# Tuning a nanobody against a Protochlamydia toxin

The target is a putative addiction module toxin from Protochlamydia.

Target sequence: MKRYKLKFDCDLKKILSKIPKYDGVLLRKRMTLLEEDPRPNGALKLKGQDNSYRIRCGKYRIIYEIKDNELIVLIIDVDSRKDVYKGL

Starting nanobody, numbered sequentially along the chain: QVQLVESGGGLVQPGGSLRLSCVDSRSIISSSFNNWYRQAPGKERELVAALISESDTFYADSVKGRFTISRDNAKNTVYLQMRDLKPEDTAVYYCNLEYRRSLRGGPWGQGTQVTVSS

Predicted starting complex, target first:
């Protein structure tokens, strides 16, 4: 199984500073697992031309792109499921 | 079933140090996320430290700079080194292992009491 490398196209430190610390730990654990399997059960492929996915982690969703040729998982955003008016 | 045994708690004066240990009888520490929690009387259980990866650790703000989480895979043991202990650190300390694939609450130990009192 190929191992991917996490990269970030978002300000993860700023995002994590706005949420409870325990939730931040859960998010970081989930992101670590994407390096081993970028398409786990529960990952939803998003519509569009990019190879983007969404996965749930507690109250949050992690939006990411898989770059298979480069073996990169690019974290694009983390948003709250309570943010009912935020677009996909 | 995974059995976890915490040890190393006790009575210590403010400013003192303790090293907590958590031994895993089934040798799964290296394949798990490793956490330390504590629960003071009348309070909710709180996450104190987590070993997320070899290069990524979490510490609660109240203990950052004073506590260090580590592990020894050969001994199937997770440690919490506590320095500069304060009365507010008084609690029962629990280790917790989370299996990497499930991320669900994993096995808990019975806890070890830490009391910081002059």
């Amino acid at each position: 199984m190929k191992r991917y490398k996490l990269k970030f196209d978002c300000d993860l430190k700023k995002i994590l500073s706005k949420i409870p610390k325990y939730d931040g730990v859960l998010l970081r654990k989930r992101m670590t697992l994407l390096e081993e399997d970028p398409r786990p059960n529960g990952a939803l492929k998003l519509k569009g031309q990019d190879n983007s996915y969404r996965i749930r982690c507690g109250k949050y969703r992690i939006i990411y792109e898989i770059k298979d040729n480069e073996l990169i998982v690019l974290i694009i955003d983390v948003d709250s499921r309570k943010d009912v008016y935020k677009g996909l | 079933q995974v059995q976890l045994v915490e040890s190393g708690g006790g009575l210590v004066q403010p400013g003192g140090s303790l090293r907590l240990s958590c031994v895993d009888s089934r040798s799964i520490i290296s394949s798990s996320f490793n956490n330390w929690y504590r629960q003071a009387p009348g309070k909710e259980r709180e996450l104190v430290a987590a070993l997320i990866s070899e290069s990524d650790t979490f510490y609660a703000d109240s203990v950052k700079g004073r506590f260090t989480i580590s592990r020894d895979n050969a001994k199937n043991t997770v440690y919490l080194q506590m320095r500069d202990l304060k009365p507010e650190d008084t609690a029962v300390y629990y280790c917790n292992l989370e299996y990497r694939r499930s991320l669900r609450g994993g096995p808990w130990g019975q806890g070890t009491q830490v009391t910081v009192s002059s």

All structures and binding effects described here are computed predictions, not measurements.

## Trial 1: aspartate 56 to serine, phenylalanine 58 to glutamine, arginine 100 to lysine

Q: How does a binder with these three mutations compare with the starting design?

A: It is predicted to bind more weakly, and it cannot be placed reliably on the target. In the starting binder, Asp56 and Phe58 sit in CDR2, the first forming a salt bridge with target Arg28 and the second lying against target Lys21 and Val25. Arg100, in CDR3, rests on target Leu33 and pairs with target Glu36. Losing a charge, an aromatic ring or arginine's reach could each matter, but this trial cannot separate them. The mutations are dropped.

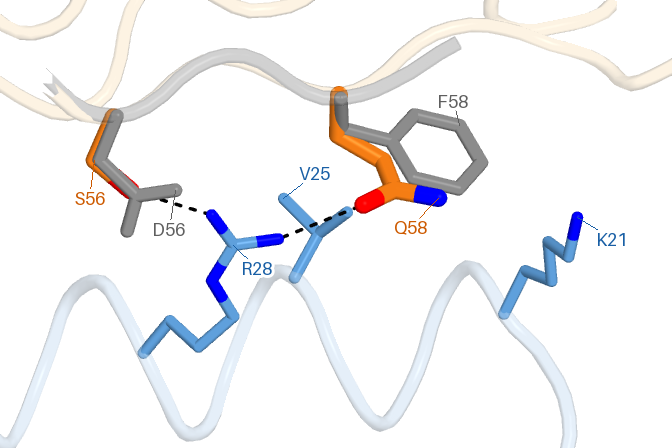
Phenylalanine 58 to glutamine and aspartate 56 to serine, with old side chains in gray, new ones in orange and target Lys21, Val25 and Arg28 in blue. These views use one predicted model apiece and draw its polar contacts as dashes; the text goes by what most predictions agree on, which may be fewer bonds.

## Trial 2: phenylalanine 33 to proline

Q: After phenylalanine 33 becomes proline, how well does the binder bind?

A: Much less well, by prediction. The binder's Phe33, in CDR1, covers target Lys29 and Leu33, whereas the proline variant finds no dependable binding position. Proline removes a broad nonpolar surface and restricts the backbone, and either could be responsible. Phe33 stays.

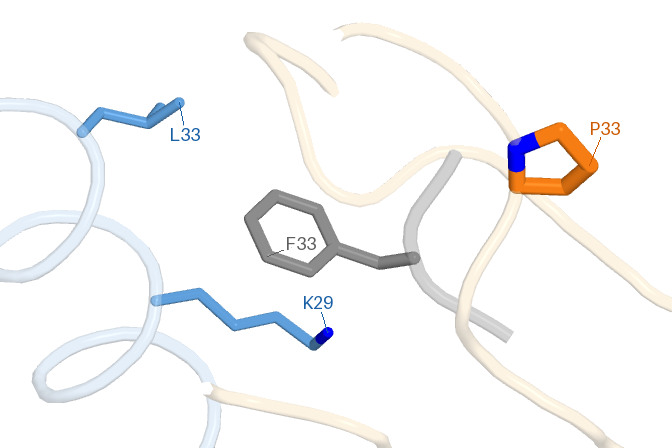
Phenylalanine 33 to proline, beside target Lys29 and Leu33.

## Trial 3: arginine 101 to histidine

Q: Would you expect changing arginine 101 to histidine to help the binder engage the target?

A: No, predicted engagement is about the same. The binder's Arg101, in CDR3, only grazes target Glu36 and Asp37, and histidine still just brushes Glu36. A positive charge near acidic residues seems to add little without a steady pairing. The mutation is not kept.

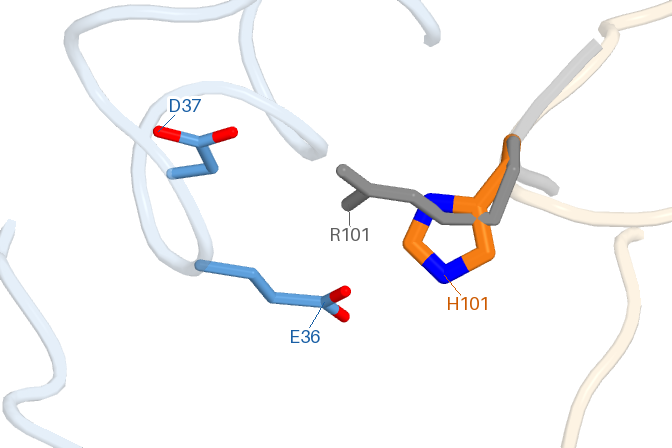
Arginine 101 to histidine, near target Glu36 and Asp37.

## Trial 4: serine 30 to glycine

Q: For binding, is serine 30 to glycine an upgrade or a downgrade?

A: Neither; it is a predicted sideways move. Binder position 30 lies in CDR1, but neither residue makes lasting contact with the target, so removing the side chain probably costs nothing. The starting design remains the best so far.

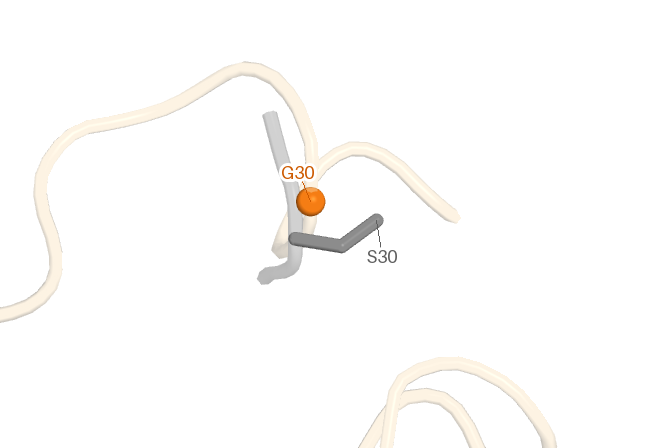
Serine 30 to glycine, with no target residue close enough to draw.

## Trial 5: glycine 105 to proline

Q: How does glycine 105 to proline alter recognition of the target?

A: Predicted recognition improves. Neither residue at this CDR3 position touches the target steadily. Elsewhere, the binder's Glu98 now nestles against target Lys29, while its framework Leu47 loses touch with target Tyr22. Proline may stiffen the loop in a useful shape, though the contacts do not establish that. This becomes the best design so far.

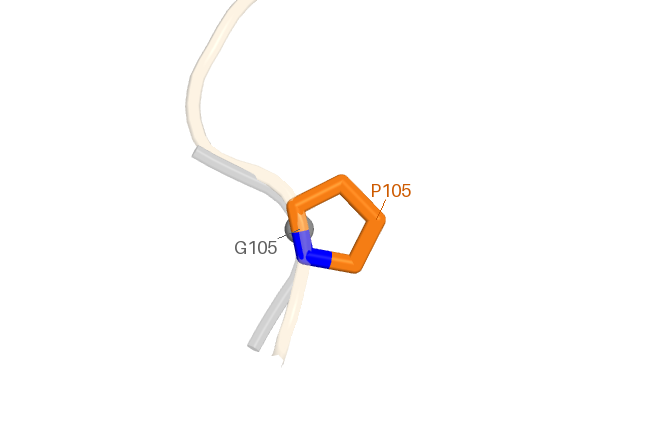
Glycine 105 to proline, with no target residue near enough to show.

## Trial 6: isoleucine 52 to leucine, threonine 57 to proline, leucine 103 to isoleucine

Q: Do these three mutations together help, hurt or leave binding alone?

A: They are predicted to hurt badly, leaving no credible arrangement of the complex. Beforehand, the binder's Ile52, in CDR2, fits against target Val25, Arg28 and Lys29, and the backbone of nearby Thr57 hydrogen-bonds to that same arginine. The binder's Leu103, in CDR3, meets target Lys29, Arg30 and Leu33. Proline could distort CDR2, and the other swaps move the branch points of closely fitted side chains. None can be singled out, and all are discarded.

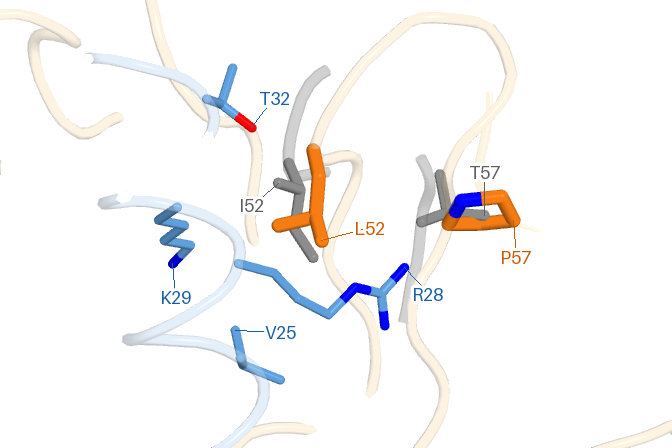
Isoleucine 52 to leucine and threonine 57 to proline, with target Val25, Arg28, Lys29 and Thr32.

## Trial 7: isoleucine 52 to leucine

Q: How does isoleucine 52 to leucine, on its own, compare with the best design so far?

A: The variant is predicted to bind more weakly. The binder's Leu52 still meets target Arg28 and Lys29 but lets go of Val25, and renewed contact between binder Leu47 and target Tyr22 does not compensate. Leucine and isoleucine are the same size, so shape appears to matter here. The loss is smaller than in trial 6, suggesting that the other mutations there added to it. Ile52 stays.

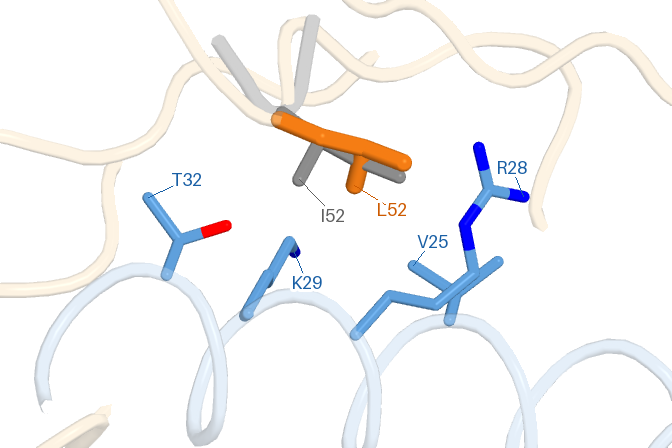
Isoleucine 52 to leucine, among target Val25, Arg28, Lys29 and Thr32.

## Trial 8: glutamate 98 to threonine

Q: With glutamate 98 changed to threonine, how well does the binder bind?

A: Probably better than before, according to the prediction. The binder's Glu98, in CDR3, forms a salt bridge with target Lys29. Threonine hydrogen-bonds to that lysine instead and stays snug against it. Burying a charge means stripping away its water, so a compact, neutral partner may be cheaper to accommodate here. Thr98 joins the best design so far.

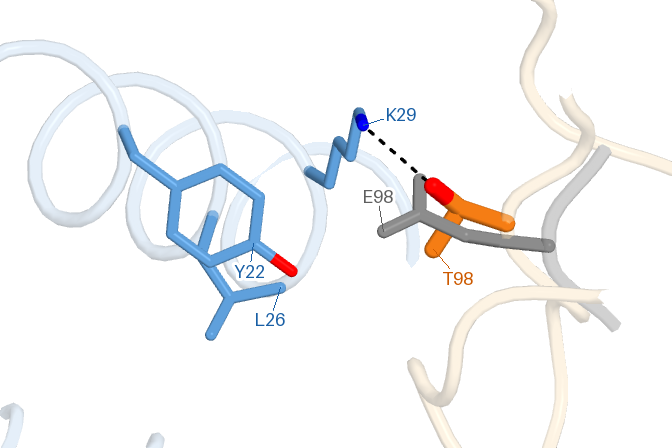
Glutamate 98 to threonine, near target Tyr22, Leu26 and Lys29.

## Trial 9: isoleucine 52 to glutamine, threonine 57 to aspartate, threonine 98 to glutamate

Q: Should these three mutations help the binder engage the target?

A: No, they are expected to hinder it severely, and the modelled complex becomes unreliable. The binder's Ile52 had offered a nonpolar surface to target Val25, Arg28 and Lys29, its Thr57 a backbone hydrogen bond to Arg28, and its Thr98 a hydrogen bond to Lys29. Restoring Glu98 undoes the previous gain, but earlier designs docked with that residue. This casts suspicion on the CDR2 changes without isolating either. None is carried forward.

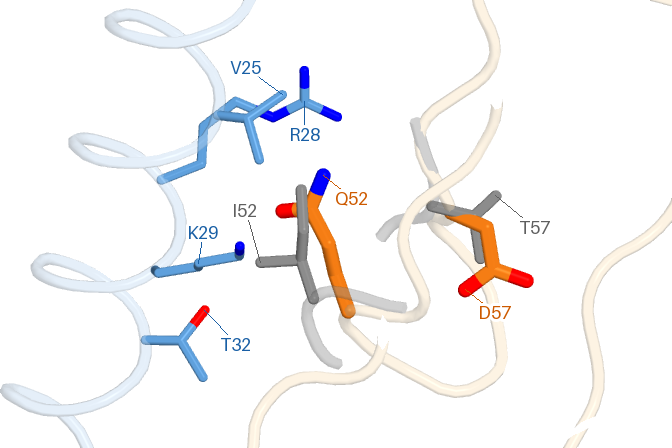
Isoleucine 52 to glutamine and threonine 57 to aspartate, with the variant laid onto the earlier design's pose beside target Val25, Arg28, Lys29 and Thr32.

## Trial 10: aspartate 56 to glutamate

Q: Is aspartate 56 to glutamate an upgrade or a downgrade?

A: Neither, as predicted binding hardly moves. Both acids at binder position 56 form a salt bridge with target Arg28, whose long, flexible side chain can presumably adjust to the extra carbon. Asp56 is retained.

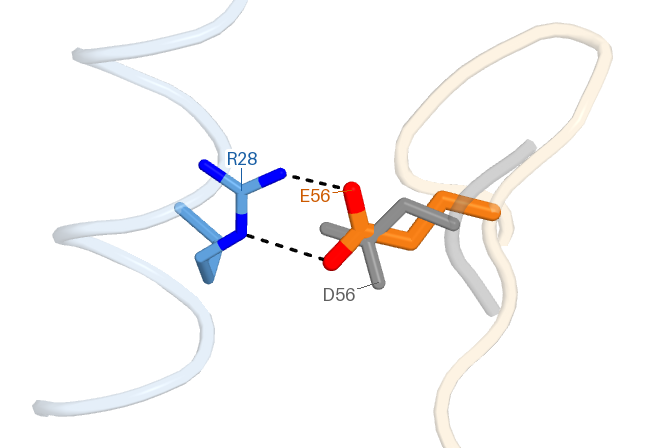
Aspartate 56 to glutamate, facing target Arg28.

## Trial 11: asparagine 35 to lysine

Q: What does asparagine 35 to lysine do to recognition?

A: Predicted recognition worsens sharply. The binder's Asn35, in CDR1, hydrogen-bonds to target Lys29, and with lysine there no convincing complex emerges. A longer, positive side chain would probably crowd and repel the target's lysine. The mutation is dropped.

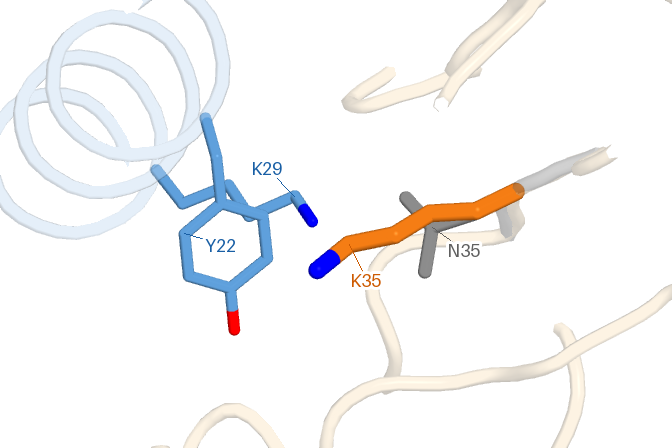
Asparagine 35 to lysine, with the variant laid onto the earlier design's pose near target Tyr22 and Lys29.

## Trial 12: asparagine 35 to aspartate, arginine 101 to aspartate, glycine 106 to serine

Q: Does this combination help, hurt or make no difference?

A: It is predicted to help. At binder position 35, the hydrogen bond to target Lys29 becomes a salt bridge, and the binder's framework Tyr37 gains contact with target Tyr22. In CDR3, Arg101 had only skimmed target Arg30 and Asn41, Asp101 makes no steady contact, and position 106 makes none before or after. The salt bridge is a plausible explanation, since aspartate adds a complementary charge in nearly asparagine's shape, but it is not tested alone. All three mutations enter the best design so far.

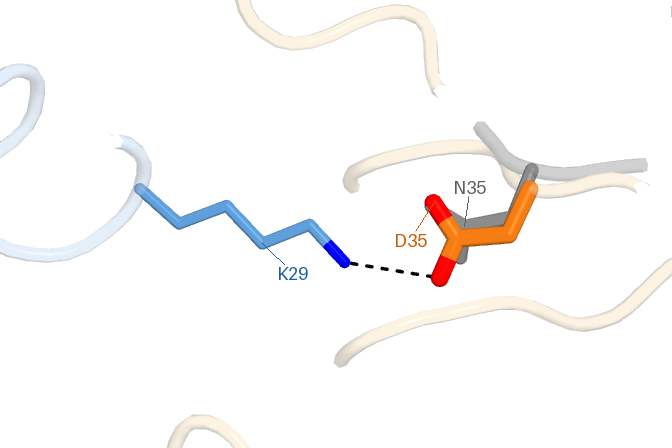
Asparagine 35 to aspartate, facing target Lys29.

## Trial 13: leucine 103 to alanine

Q: How does the leucine 103 to alanine variant compare with the best design so far?

A: It binds far more weakly in the prediction. The binder's Leu103 now sits against target Leu26, Arg30 and Leu33, whereas alanine scarcely reaches Leu33. Binder Leu47 regains target Tyr22, but that evidently cannot replace what looks like a hydrophobic anchor. Leu103 stays.

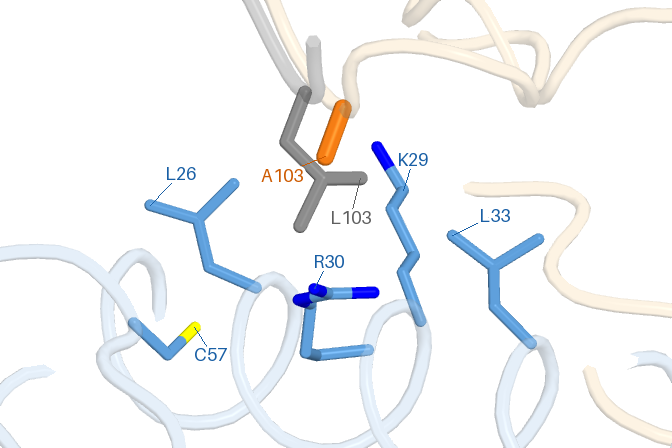
Leucine 103 to alanine, among target Leu26, Lys29, Arg30, Leu33 and Cys57.

## Trial 14: phenylalanine 58 to leucine

Q: Once phenylalanine 58 becomes leucine, how well does the binder bind?

A: Much less well, the prediction says. The binder's Phe58 spans target Lys21 and Val25, while leucine keeps Val25 and trades Lys21 for Arg28. Binder Ile52 also loses target Val25, which binder Ala50 now touches. Being nonpolar seems insufficient here: the flat ring probably supplies reach and helps seat its neighbors. Phe58 is kept.

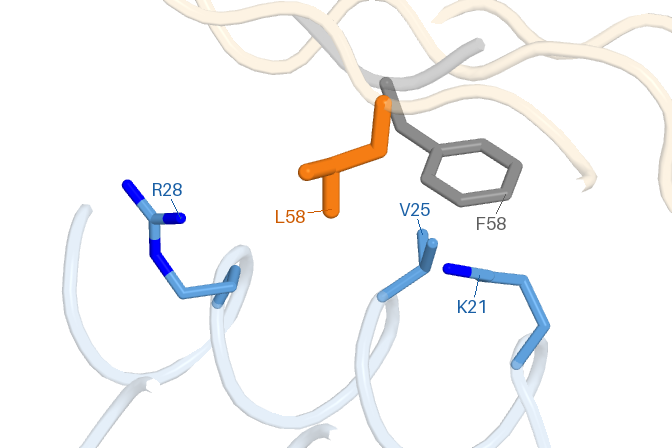
Phenylalanine 58 to leucine, beside target Lys21, Val25 and Arg28.

## Trial 15: phenylalanine 33 to aspartate

Q: Would you expect phenylalanine 33 to aspartate to aid engagement?

A: No, it is predicted to hinder it greatly. The binder adopts a different pose, in which Asp33 forms a salt bridge with target Arg28 and the ring's cover over target Lys29 and Leu33 is gone. Together with the proline result, this suggests that the position needs a large nonpolar surface, for which a new charge pair is no substitute. The mutation is rejected.

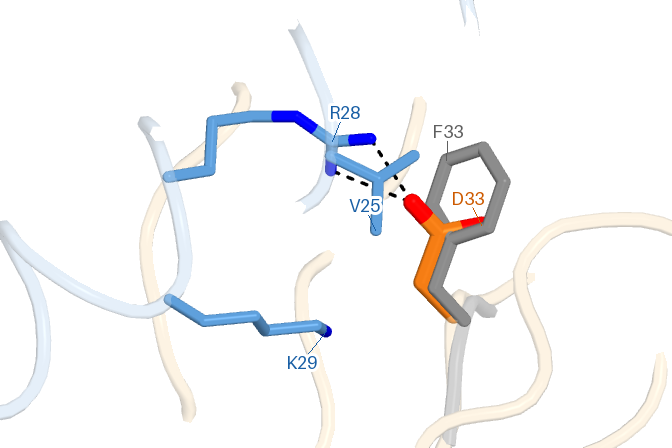
Phenylalanine 33 to aspartate, with the old binder laid onto the new pose near target Val25, Arg28 and Lys29.

## Trial 16: serine 55 to arginine, threonine 98 to aspartate, arginine 100 to proline

Q: Do these three mutations amount to an upgrade or a downgrade?

A: A large predicted downgrade. The binder shifts on the target, and position 55, in CDR2, makes no steady contact either way. Where binder Thr98 lay against target Lys29 and hydrogen-bonded to it, Asp98 contacts and hydrogen-bonds to target Tyr22, with a backbone hydrogen bond to Lys29. Binder Pro100 touches target Leu26, Lys29, Arg30 and Leu33 but lacks arginine's salt bridge to Glu36.

Binder Asp101 gains a salt bridge with target Arg30, yet binder Leu103 loses target Leu26 and Arg30, and binder Tyr37 loses target Tyr22. The new contacts apparently cannot pay for the displaced ones, though no single mutation can be blamed. All are dropped.

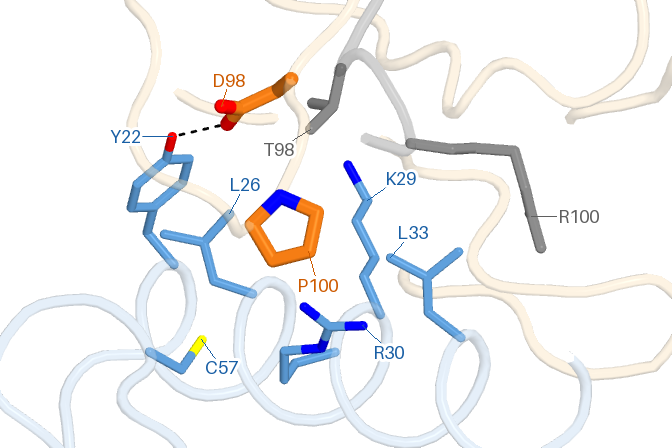
Arginine 100 to proline and threonine 98 to aspartate, with the old binder laid onto the new pose beside target Tyr22, Leu26, Lys29, Arg30, Leu33 and Cys57.

## Trial 17: arginine 100 to asparagine

Q: How does arginine 100 to asparagine change recognition?

A: Recognition is predicted to worsen. The binder's Asn100 still rests on target Leu33, but this shorter, uncharged residue forms no salt bridge with Glu36. Binder Tyr37 also slips off target Tyr22. Arginine's length and charge therefore seem useful, and it stays.

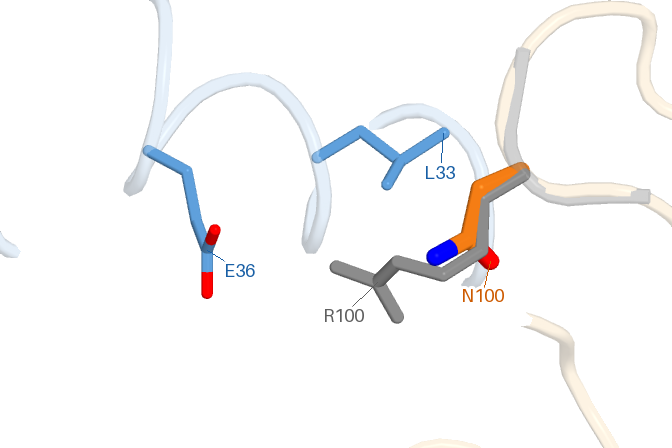
Arginine 100 to asparagine, next to target Leu33 and Glu36.

## The resulting design

The overall best comes from trial 12 and carries Asp35, Thr98, Asp101, Pro105 and Ser106. It is predicted to bind far better than the starting nanobody, with a confidently modelled interface.

Final sequence: QVQLVESGGGLVQPGGSLRLSCVDSRSIISSSFNDWYRQAPGKERELVAALISESDTFYADSVKGRFTISRDNAKNTVYLQMRDLKPEDTAVYYCNLTYRDSLRPSPWGQGTQVTVSS

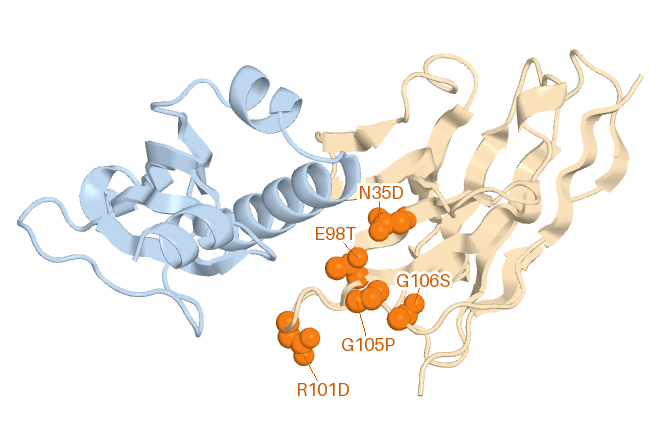
The whole final complex, with the target in pale blue, the binder in pale orange and the side chains that differ from the start as orange spheres.

## What this target wants from a binder

The target presents a helical surface that mixes nonpolar patches with long, mostly positive side chains. The predictions favor covering it with well-fitted hydrophobic binder residues: Phe33 over target Lys29 and Leu33, Ile52 against Val25, Arg28 and Lys29, Phe58 across Lys21 and Val25, and Leu103 against Leu26, Arg30 and Leu33. The binder's framework adds Tyr37 on target Tyr22 and Leu47 on target Val25, though neither is mutated in these trials.

For polar contacts, the predictions favor a neutral threonine at binder position 98 beside target Lys29. The best design also offers that lysine binder Asp35, whose benefit is seen only alongside other mutations. Either acid at binder position 56 suits target Arg28, and binder Arg100 reaches target Glu36. Away from the contacts, proline is favored over glycine at binder position 105.

The predictions argue against shrinking or reshaping the hydrophobic anchors, placing a positive charge at binder position 35, or giving up close-fitting nonpolar contact for a salt bridge.